Designing an antibody against an ArsR family regulator

The target is an ArsR family transcriptional regulator from Nocardioidaceae: MHDPEHQRAADFFRTLGHPTRMRILELLAVRDHAVHEMLEALDAEPSNLSHQLAVLRRAGLVASRRQDGEVVYSATVPEASKLVAAARAIVGDLSGRGRA

The starting antibody Fv, with heavy (HC) and light (LC) chains each numbered sequentially: VH: EVQLQESGPSLVKPSQTLSLTCSVTGDSITIGKWSWIRKFPGNKLEYMGYINQDGKTSYHPSLKSRISITRDTSKNQYYLQLNSVTTEDTATYYCASSVLYVWGAGTTVTVSS VL: DIVLTQSPATLSVTPGDSVSLSCRASQSVSDWLHWYQQKSHESPRLLIKYATTRLSGIPSRFSGSGSGTDFTLSINSVETEDFGMYFCQQLNSKPYTFGGGTKLEIK

All structures and binding effects here, however believable, are computed rather than measured.

What does HC Gly32Tyr + HC Trp34Tyr + LC Thr53Ile do to the starting design?

Prediction: Computed binding goes up. In the first HC loop, Gly32 only grazes target Leu27, whereas tyrosine lies against target Leu27, Val30 and His33 and hydrogen bonds to the histidine. Filling that space plausibly helps, though no edit is tested alone. HC position 34 makes no lasting contact either way, and LC Ile53 trades a hydrogen bond to target Glu70 for packing. This mutant becomes the incumbent.

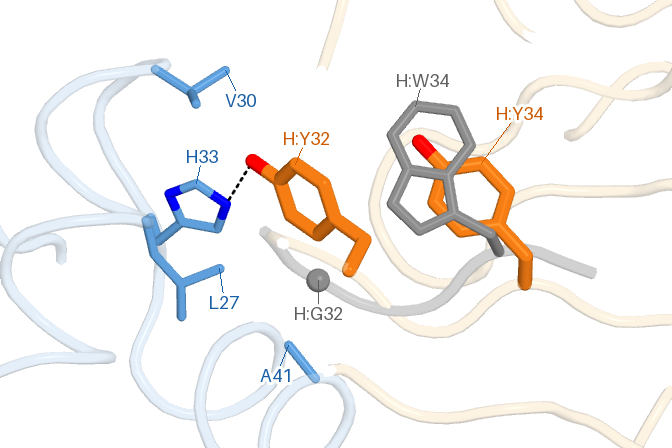
HC Gly32Tyr + HC Trp34Tyr near target Leu27, Val30, His33 and Ala41, with old side chains gray, new ones orange and target residues blue. Throughout, dashed lines are the polar contacts of just the one model drawn; the text follows the consensus of the predictions, so the two can differ.

How does HC Tyr32Thr + HC Lys33Phe + LC Asp31Asn compare?

Prediction: It ranks far lower, with no reliable bound structure to inspect. In the incumbent, HC Lys33 forms a salt bridge with target Asp43 and hydrogen bonds to the backbone of target Glu40. Phenylalanine's side chain can do neither, and threonine lacks the reach of HC Tyr32. The incumbent stays.

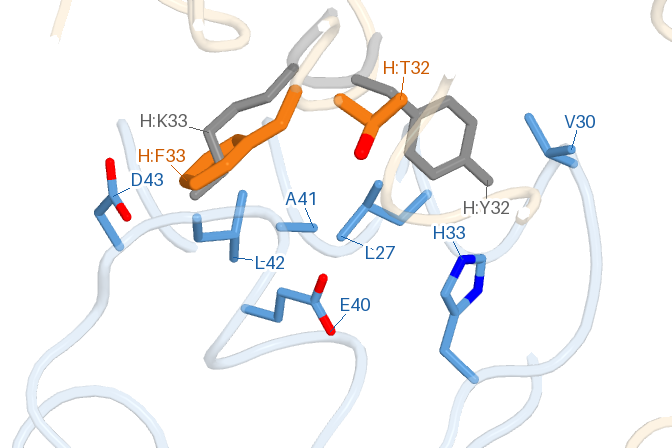
HC Lys33Phe + HC Tyr32Thr, overlaid on the incumbent's pose near target Leu27, His33, Glu40 and Asp43.

What about HC Ser98Thr + HC Val99Ile + LC Tyr50Arg?

Prediction: A large predicted loss follows, and the binding mode is uncertain. HC Val99, in the third loop, nestles against target Glu37, Glu40 and Ala41, so extra bulk there or at neighboring Ser98 may not fit. Arginine might seem suited to these glutamates, but it replaces the LC Tyr50 ring that rests on target His36 and Glu37.

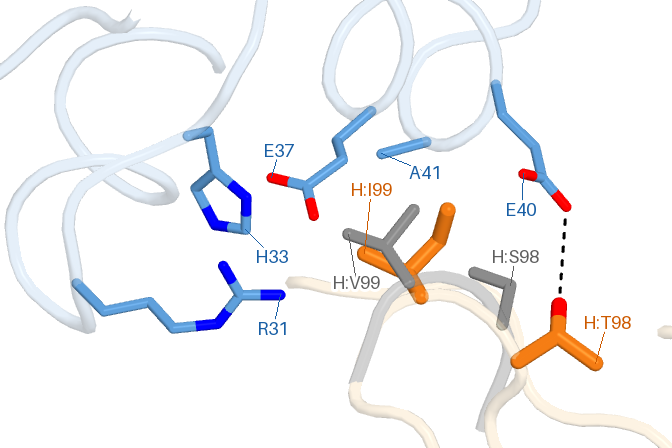
HC Val99Ile + HC Ser98Thr beside target Glu37, Glu40 and Ala41.

Where does HC Lys33His + LC Asp31Asn land?

Prediction: This pair is predicted to bind far worse and finds no convincing pose. Histidine is shorter than lysine and mostly neutral, a poor substitute opposite target Asp43. Yet both mutants that replace HC Lys33 also alter LC Asp31, which hydrogen bonds to target His36, so the blame cannot be divided.

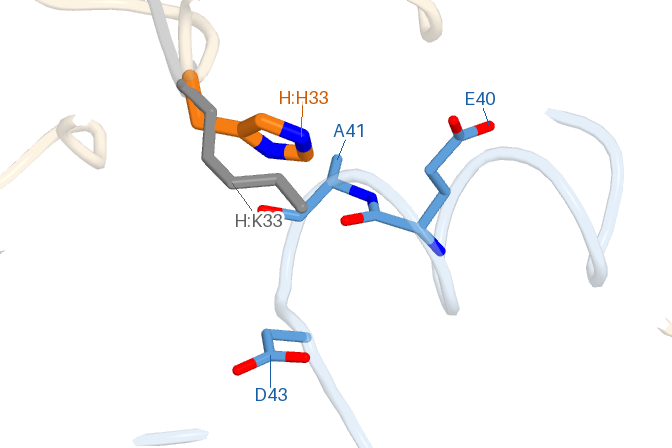
HC Lys33His beside target Glu40, Ala41 and Asp43.

What comes of HC Leu100Asp + LC Ile53Thr + LC Tyr96Gln?

Prediction: Predicted binding is improved. HC Leu100 only brushes target Arg31, but aspartate forms a salt bridge with it, perhaps outweighing repulsion from nearby target Glu37. The restored LC Thr53 hydrogen bonds to target Glu70 again, while LC Gln96 gives up a marginal contact with target Asp43. HC Val99 and Tyr101 also gain hydrogen bonds to target Glu40. All three edits carry forward.

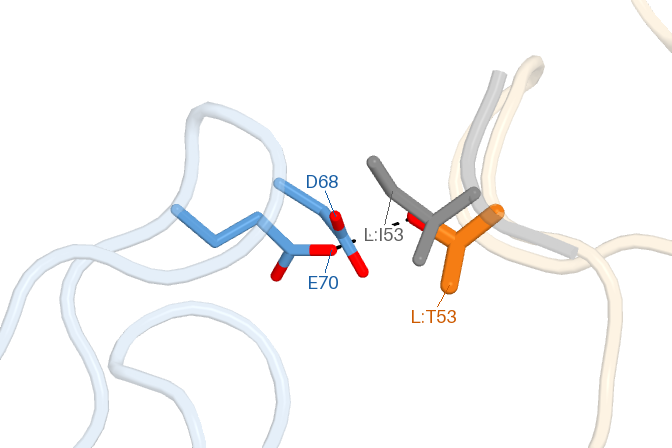
LC Ile53Thr near target Asp68 and Glu70.

How does HC Asp100Asn + LC Trp32Phe + LC Arg54Leu fare?

Prediction: Computed binding goes down. Neutral asparagine loses the salt bridge to target Arg31. The smaller ring at LC position 32 still covers target His36 and Leu39 but no longer reaches Glu40, and LC position 54 stays off the interface. Either lost contact could contribute, and the incumbent stands.

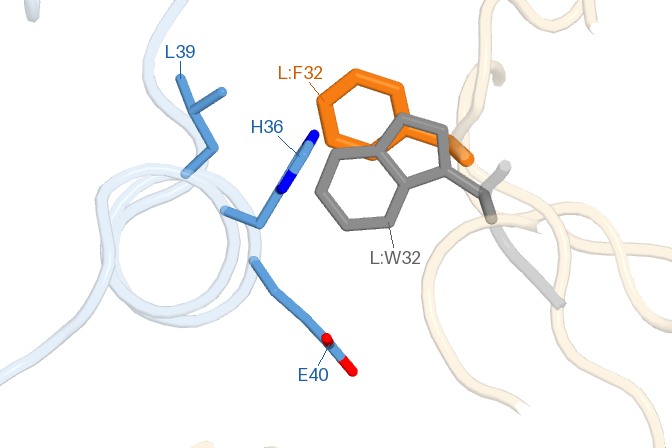
LC Trp32Phe beside target His36, Leu39 and Glu40.

What is the effect of HC Tyr32Phe + HC Asp100Gly?

Prediction: The mutant ranks much lower and cannot be placed reliably on the target. Phenylalanine keeps the ring but lacks the hydroxyl for hydrogen bonding to target His33. Glycine removes the charge facing target Arg31 and may loosen the third HC loop.

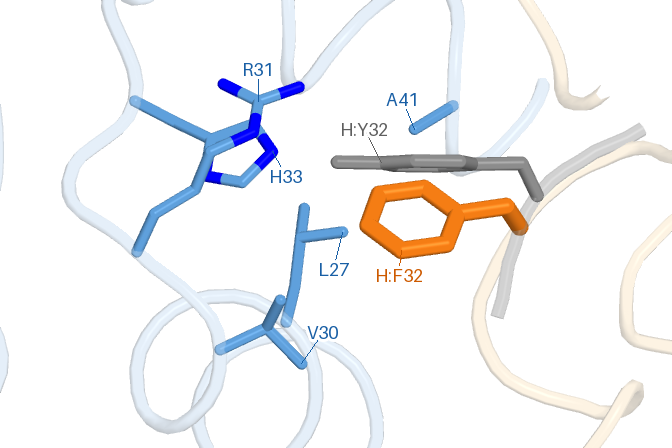
HC Tyr32Phe near target Leu27, Val30, His33 and Ala41.

And HC Gln53Asn + HC Ser98Arg + LC Tyr50His?

Prediction: Predicted binding is sharply reduced, even though HC Arg98 makes a new salt bridge with target Glu40. LC His50 retains contact with target His36 but drops the tyrosine's packing on Glu37 and hydrogen bond to Glu40. HC Asn53 touches target Arg23 in place of bonding to the Ala41 backbone, and HC Asp54 loses its salt bridge to Arg23. The added charge pair apparently cannot repay these losses.

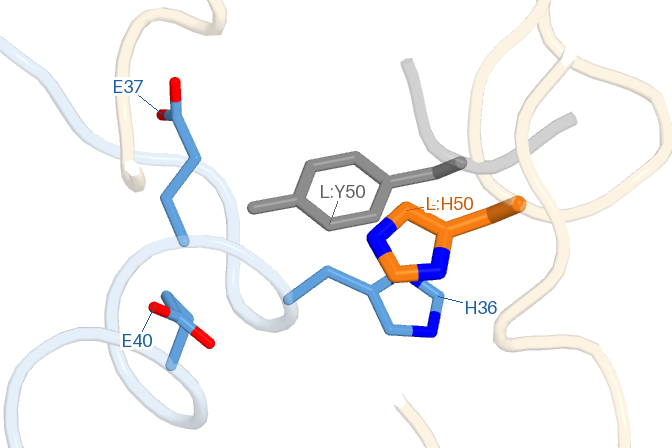
LC Tyr50His beside target His36, Glu37 and Glu40.

What happens with HC Tyr50Val + HC Val99Tyr + LC Leu91Met?

Prediction: Computed binding drops steeply, leaving no trustworthy pose. Tyrosine may be too large for the space HC Val99 occupies against target Glu37, Glu40 and Ala41. Valine at HC position 50 cannot keep the hydrogen bond to target Asp43, and methionine reshapes an LC side chain that leans on target Glu40.

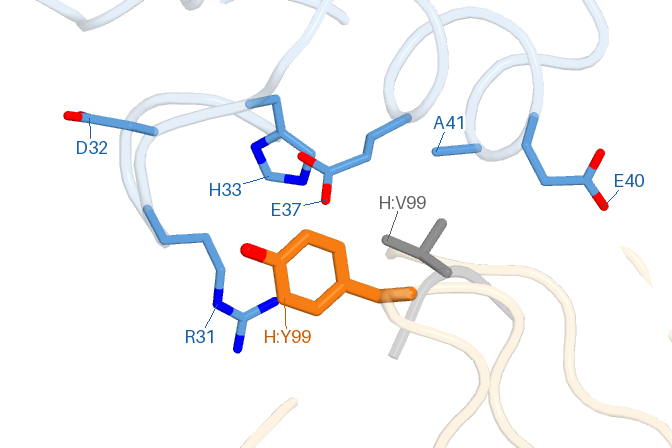
HC Val99Tyr near target Glu37, Glu40 and Ala41.

How does HC Thr30Ser + HC Tyr32Phe + HC Asp100Leu rank?

Prediction: It ranks far lower, with its placement unresolved. HC Thr30 only skims target Arg88, so the other edits are likelier causes. Leucine at HC position 100 served in an earlier incumbent, which casts some suspicion on the missing Tyr32 hydroxyl, although the surrounding residues now differ.

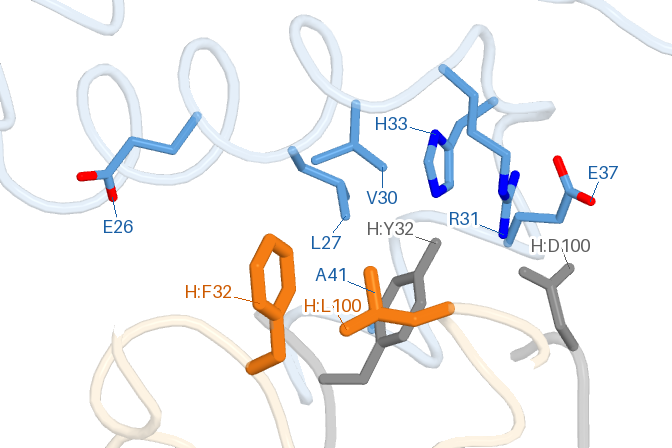
HC Tyr32Phe + HC Asp100Leu near target Leu27, Arg31, His33 and Glu37.

What does HC Tyr101Ala + LC Asp31Thr + LC Leu91Ile bring?

Prediction: The result is a predicted gain. Alanine gives up the tyrosine's packing and hydrogen bond with target Glu40, LC Thr31 keeps only a faint contact with target His36, and LC Ile91 meets Glu40 as leucine did. These contacts do not explain the gain, though removing an aspartate near an acidic surface might help. This is the new incumbent.

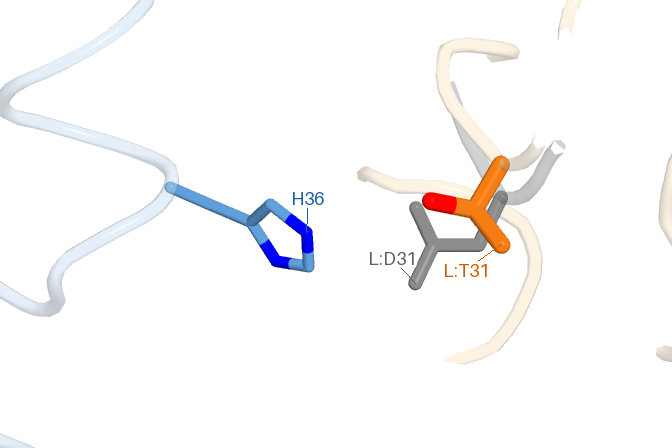
LC Asp31Thr beside target His36.

Where does HC Gln53His + HC Ser58Tyr take the design?

Prediction: It is predicted to bind better, and both edits are kept. In the second HC loop, Gln53 bonds to the backbone of target Ala41, whereas histidine packs against target Arg23 and hydrogen bonds to it. The HC Ile31 backbone also engages Arg23, and LC Thr31 now bonds to target His36, while HC Asp54 loses its salt bridge. HC position 58 makes no lasting contact, so histidine is the likelier contributor.

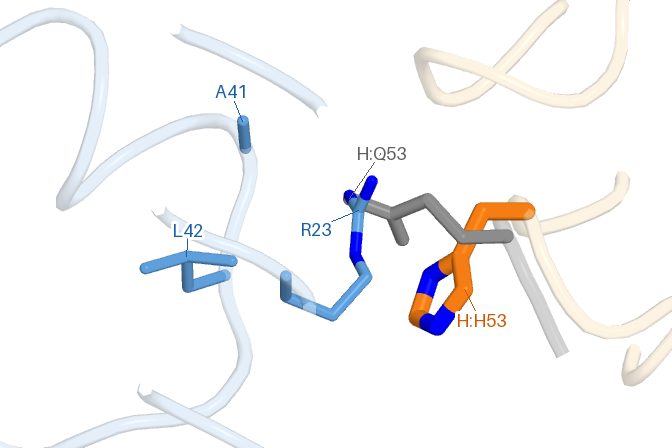
HC Gln53His near target Arg23, Ala41 and Leu42.

What follows from HC Ile31Trp + HC Tyr32Leu?

Prediction: The predicted loss is large, and no dependable complex emerges. HC Ile31 fits against target Leu27 and Val30, where tryptophan may be too bulky. Leucine preserves the hydrophobic character of HC Tyr32 but cannot hydrogen bond to target His33.

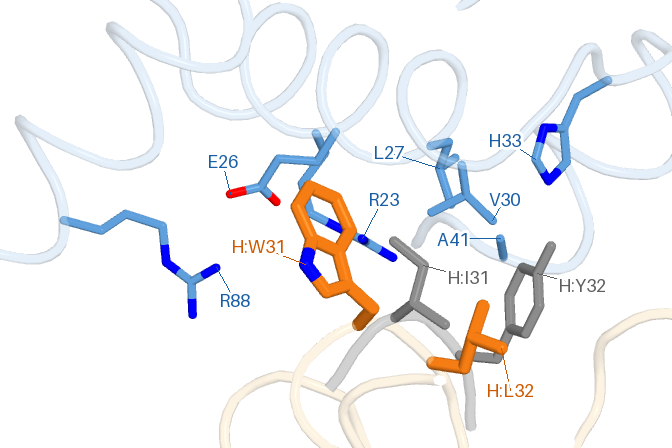
HC Ile31Trp + HC Tyr32Leu, overlaid on the incumbent's pose near target Arg23, Leu27, Val30 and His33.

How about HC Ile31Leu + HC Tyr32Lys + LC Thr53Gly?

Prediction: This mutant is predicted to bind much worse, with no settled pose. Leucine shifts the branching at HC position 31, lysine would bring a charge to the hydrophobic patch around target Leu27, and glycine removes the hydroxyl that bonds to target Glu70. Any of these could contribute.

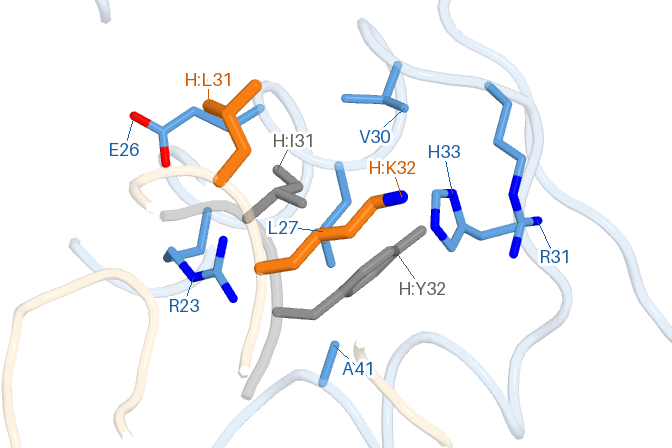
HC Ile31Leu + HC Tyr32Lys, overlaid on the incumbent's pose near target Leu27, Val30 and His33.

What is the outcome of HC Tyr32Trp + HC Ser98Arg + LC Tyr50Asp?

Prediction: Computed binding falls a long way, and the pose is again in doubt. Tryptophan may overfill the site between target Leu27, His33 and Ala41, and arginine may crowd the third HC loop. Aspartate at LC position 50 would face target Glu37 and Glu40 with a like charge. The incumbent remains.

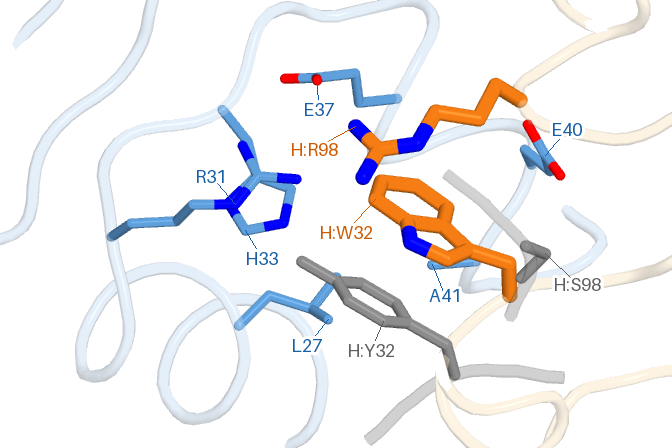
HC Tyr32Trp + HC Ser98Arg near target Leu27, His33, Glu37 and Glu40.

The best design overall carries HC Gly32Tyr + Trp34Tyr + Gln53His + Ser58Tyr + Leu100Asp + Tyr101Ala and LC Asp31Thr + Leu91Ile + Tyr96Gln. It has a confidently modelled interface and is predicted to bind far better than the start: VH: EVQLQESGPSLVKPSQTLSLTCSVTGDSITIYKYSWIRKFPGNKLEYMGYINHDGKTYYHPSLKSRISITRDTSKNQYYLQLNSVTTEDTATYYCASSVDAVWGAGTTVTVSS VL: DIVLTQSPATLSVTPGDSVSLSCRASQSVSTWLHWYQQKSHESPRLLIKYATTRLSGIPSRFSGSGSGTDFTLSINSVETEDFGMYFCQQINSKPQTFGGGTKLEIK

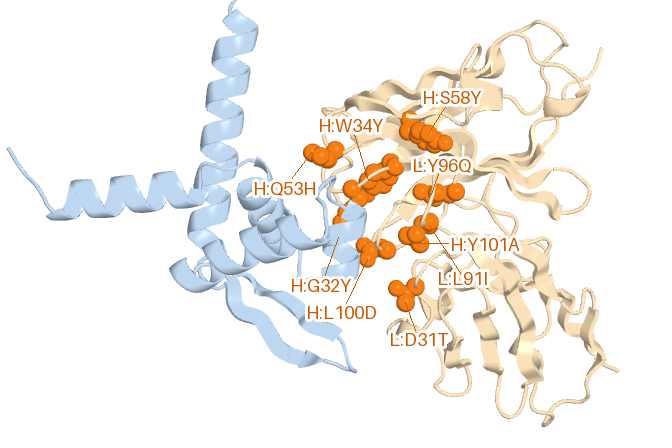
The whole final complex, with the target pale blue, the binder pale orange and side chains that differ from the start as orange spheres.

So what does this target want from a binder? At its hydrophobic patch around Leu27, the predictions favor HC Ile31 beside HC Tyr32, whose ring packs while its hydroxyl reaches target His33. Along the target's acidic helix, they favor compact HC Val99, aromatic LC Trp32 and Tyr50, aliphatic LC Ile91, and lysines at LC 49, paired with target Glu37, and HC 33, bonded to the Glu40 backbone. Around the edges they favor polar partners: HC Asp100 for target Arg31, HC His53 for Arg23, and LC Thr31 and Thr53 for His36 and Glu70.

The predictions argue against replacing HC Tyr32, HC Lys33 or LC Tyr50, enlarging HC Ser98 or Val99, and removing the charge of HC Asp100. Every mutant combines edits, so these preferences remain inferences, best supported where a pattern recurs, as it does at HC Tyr32.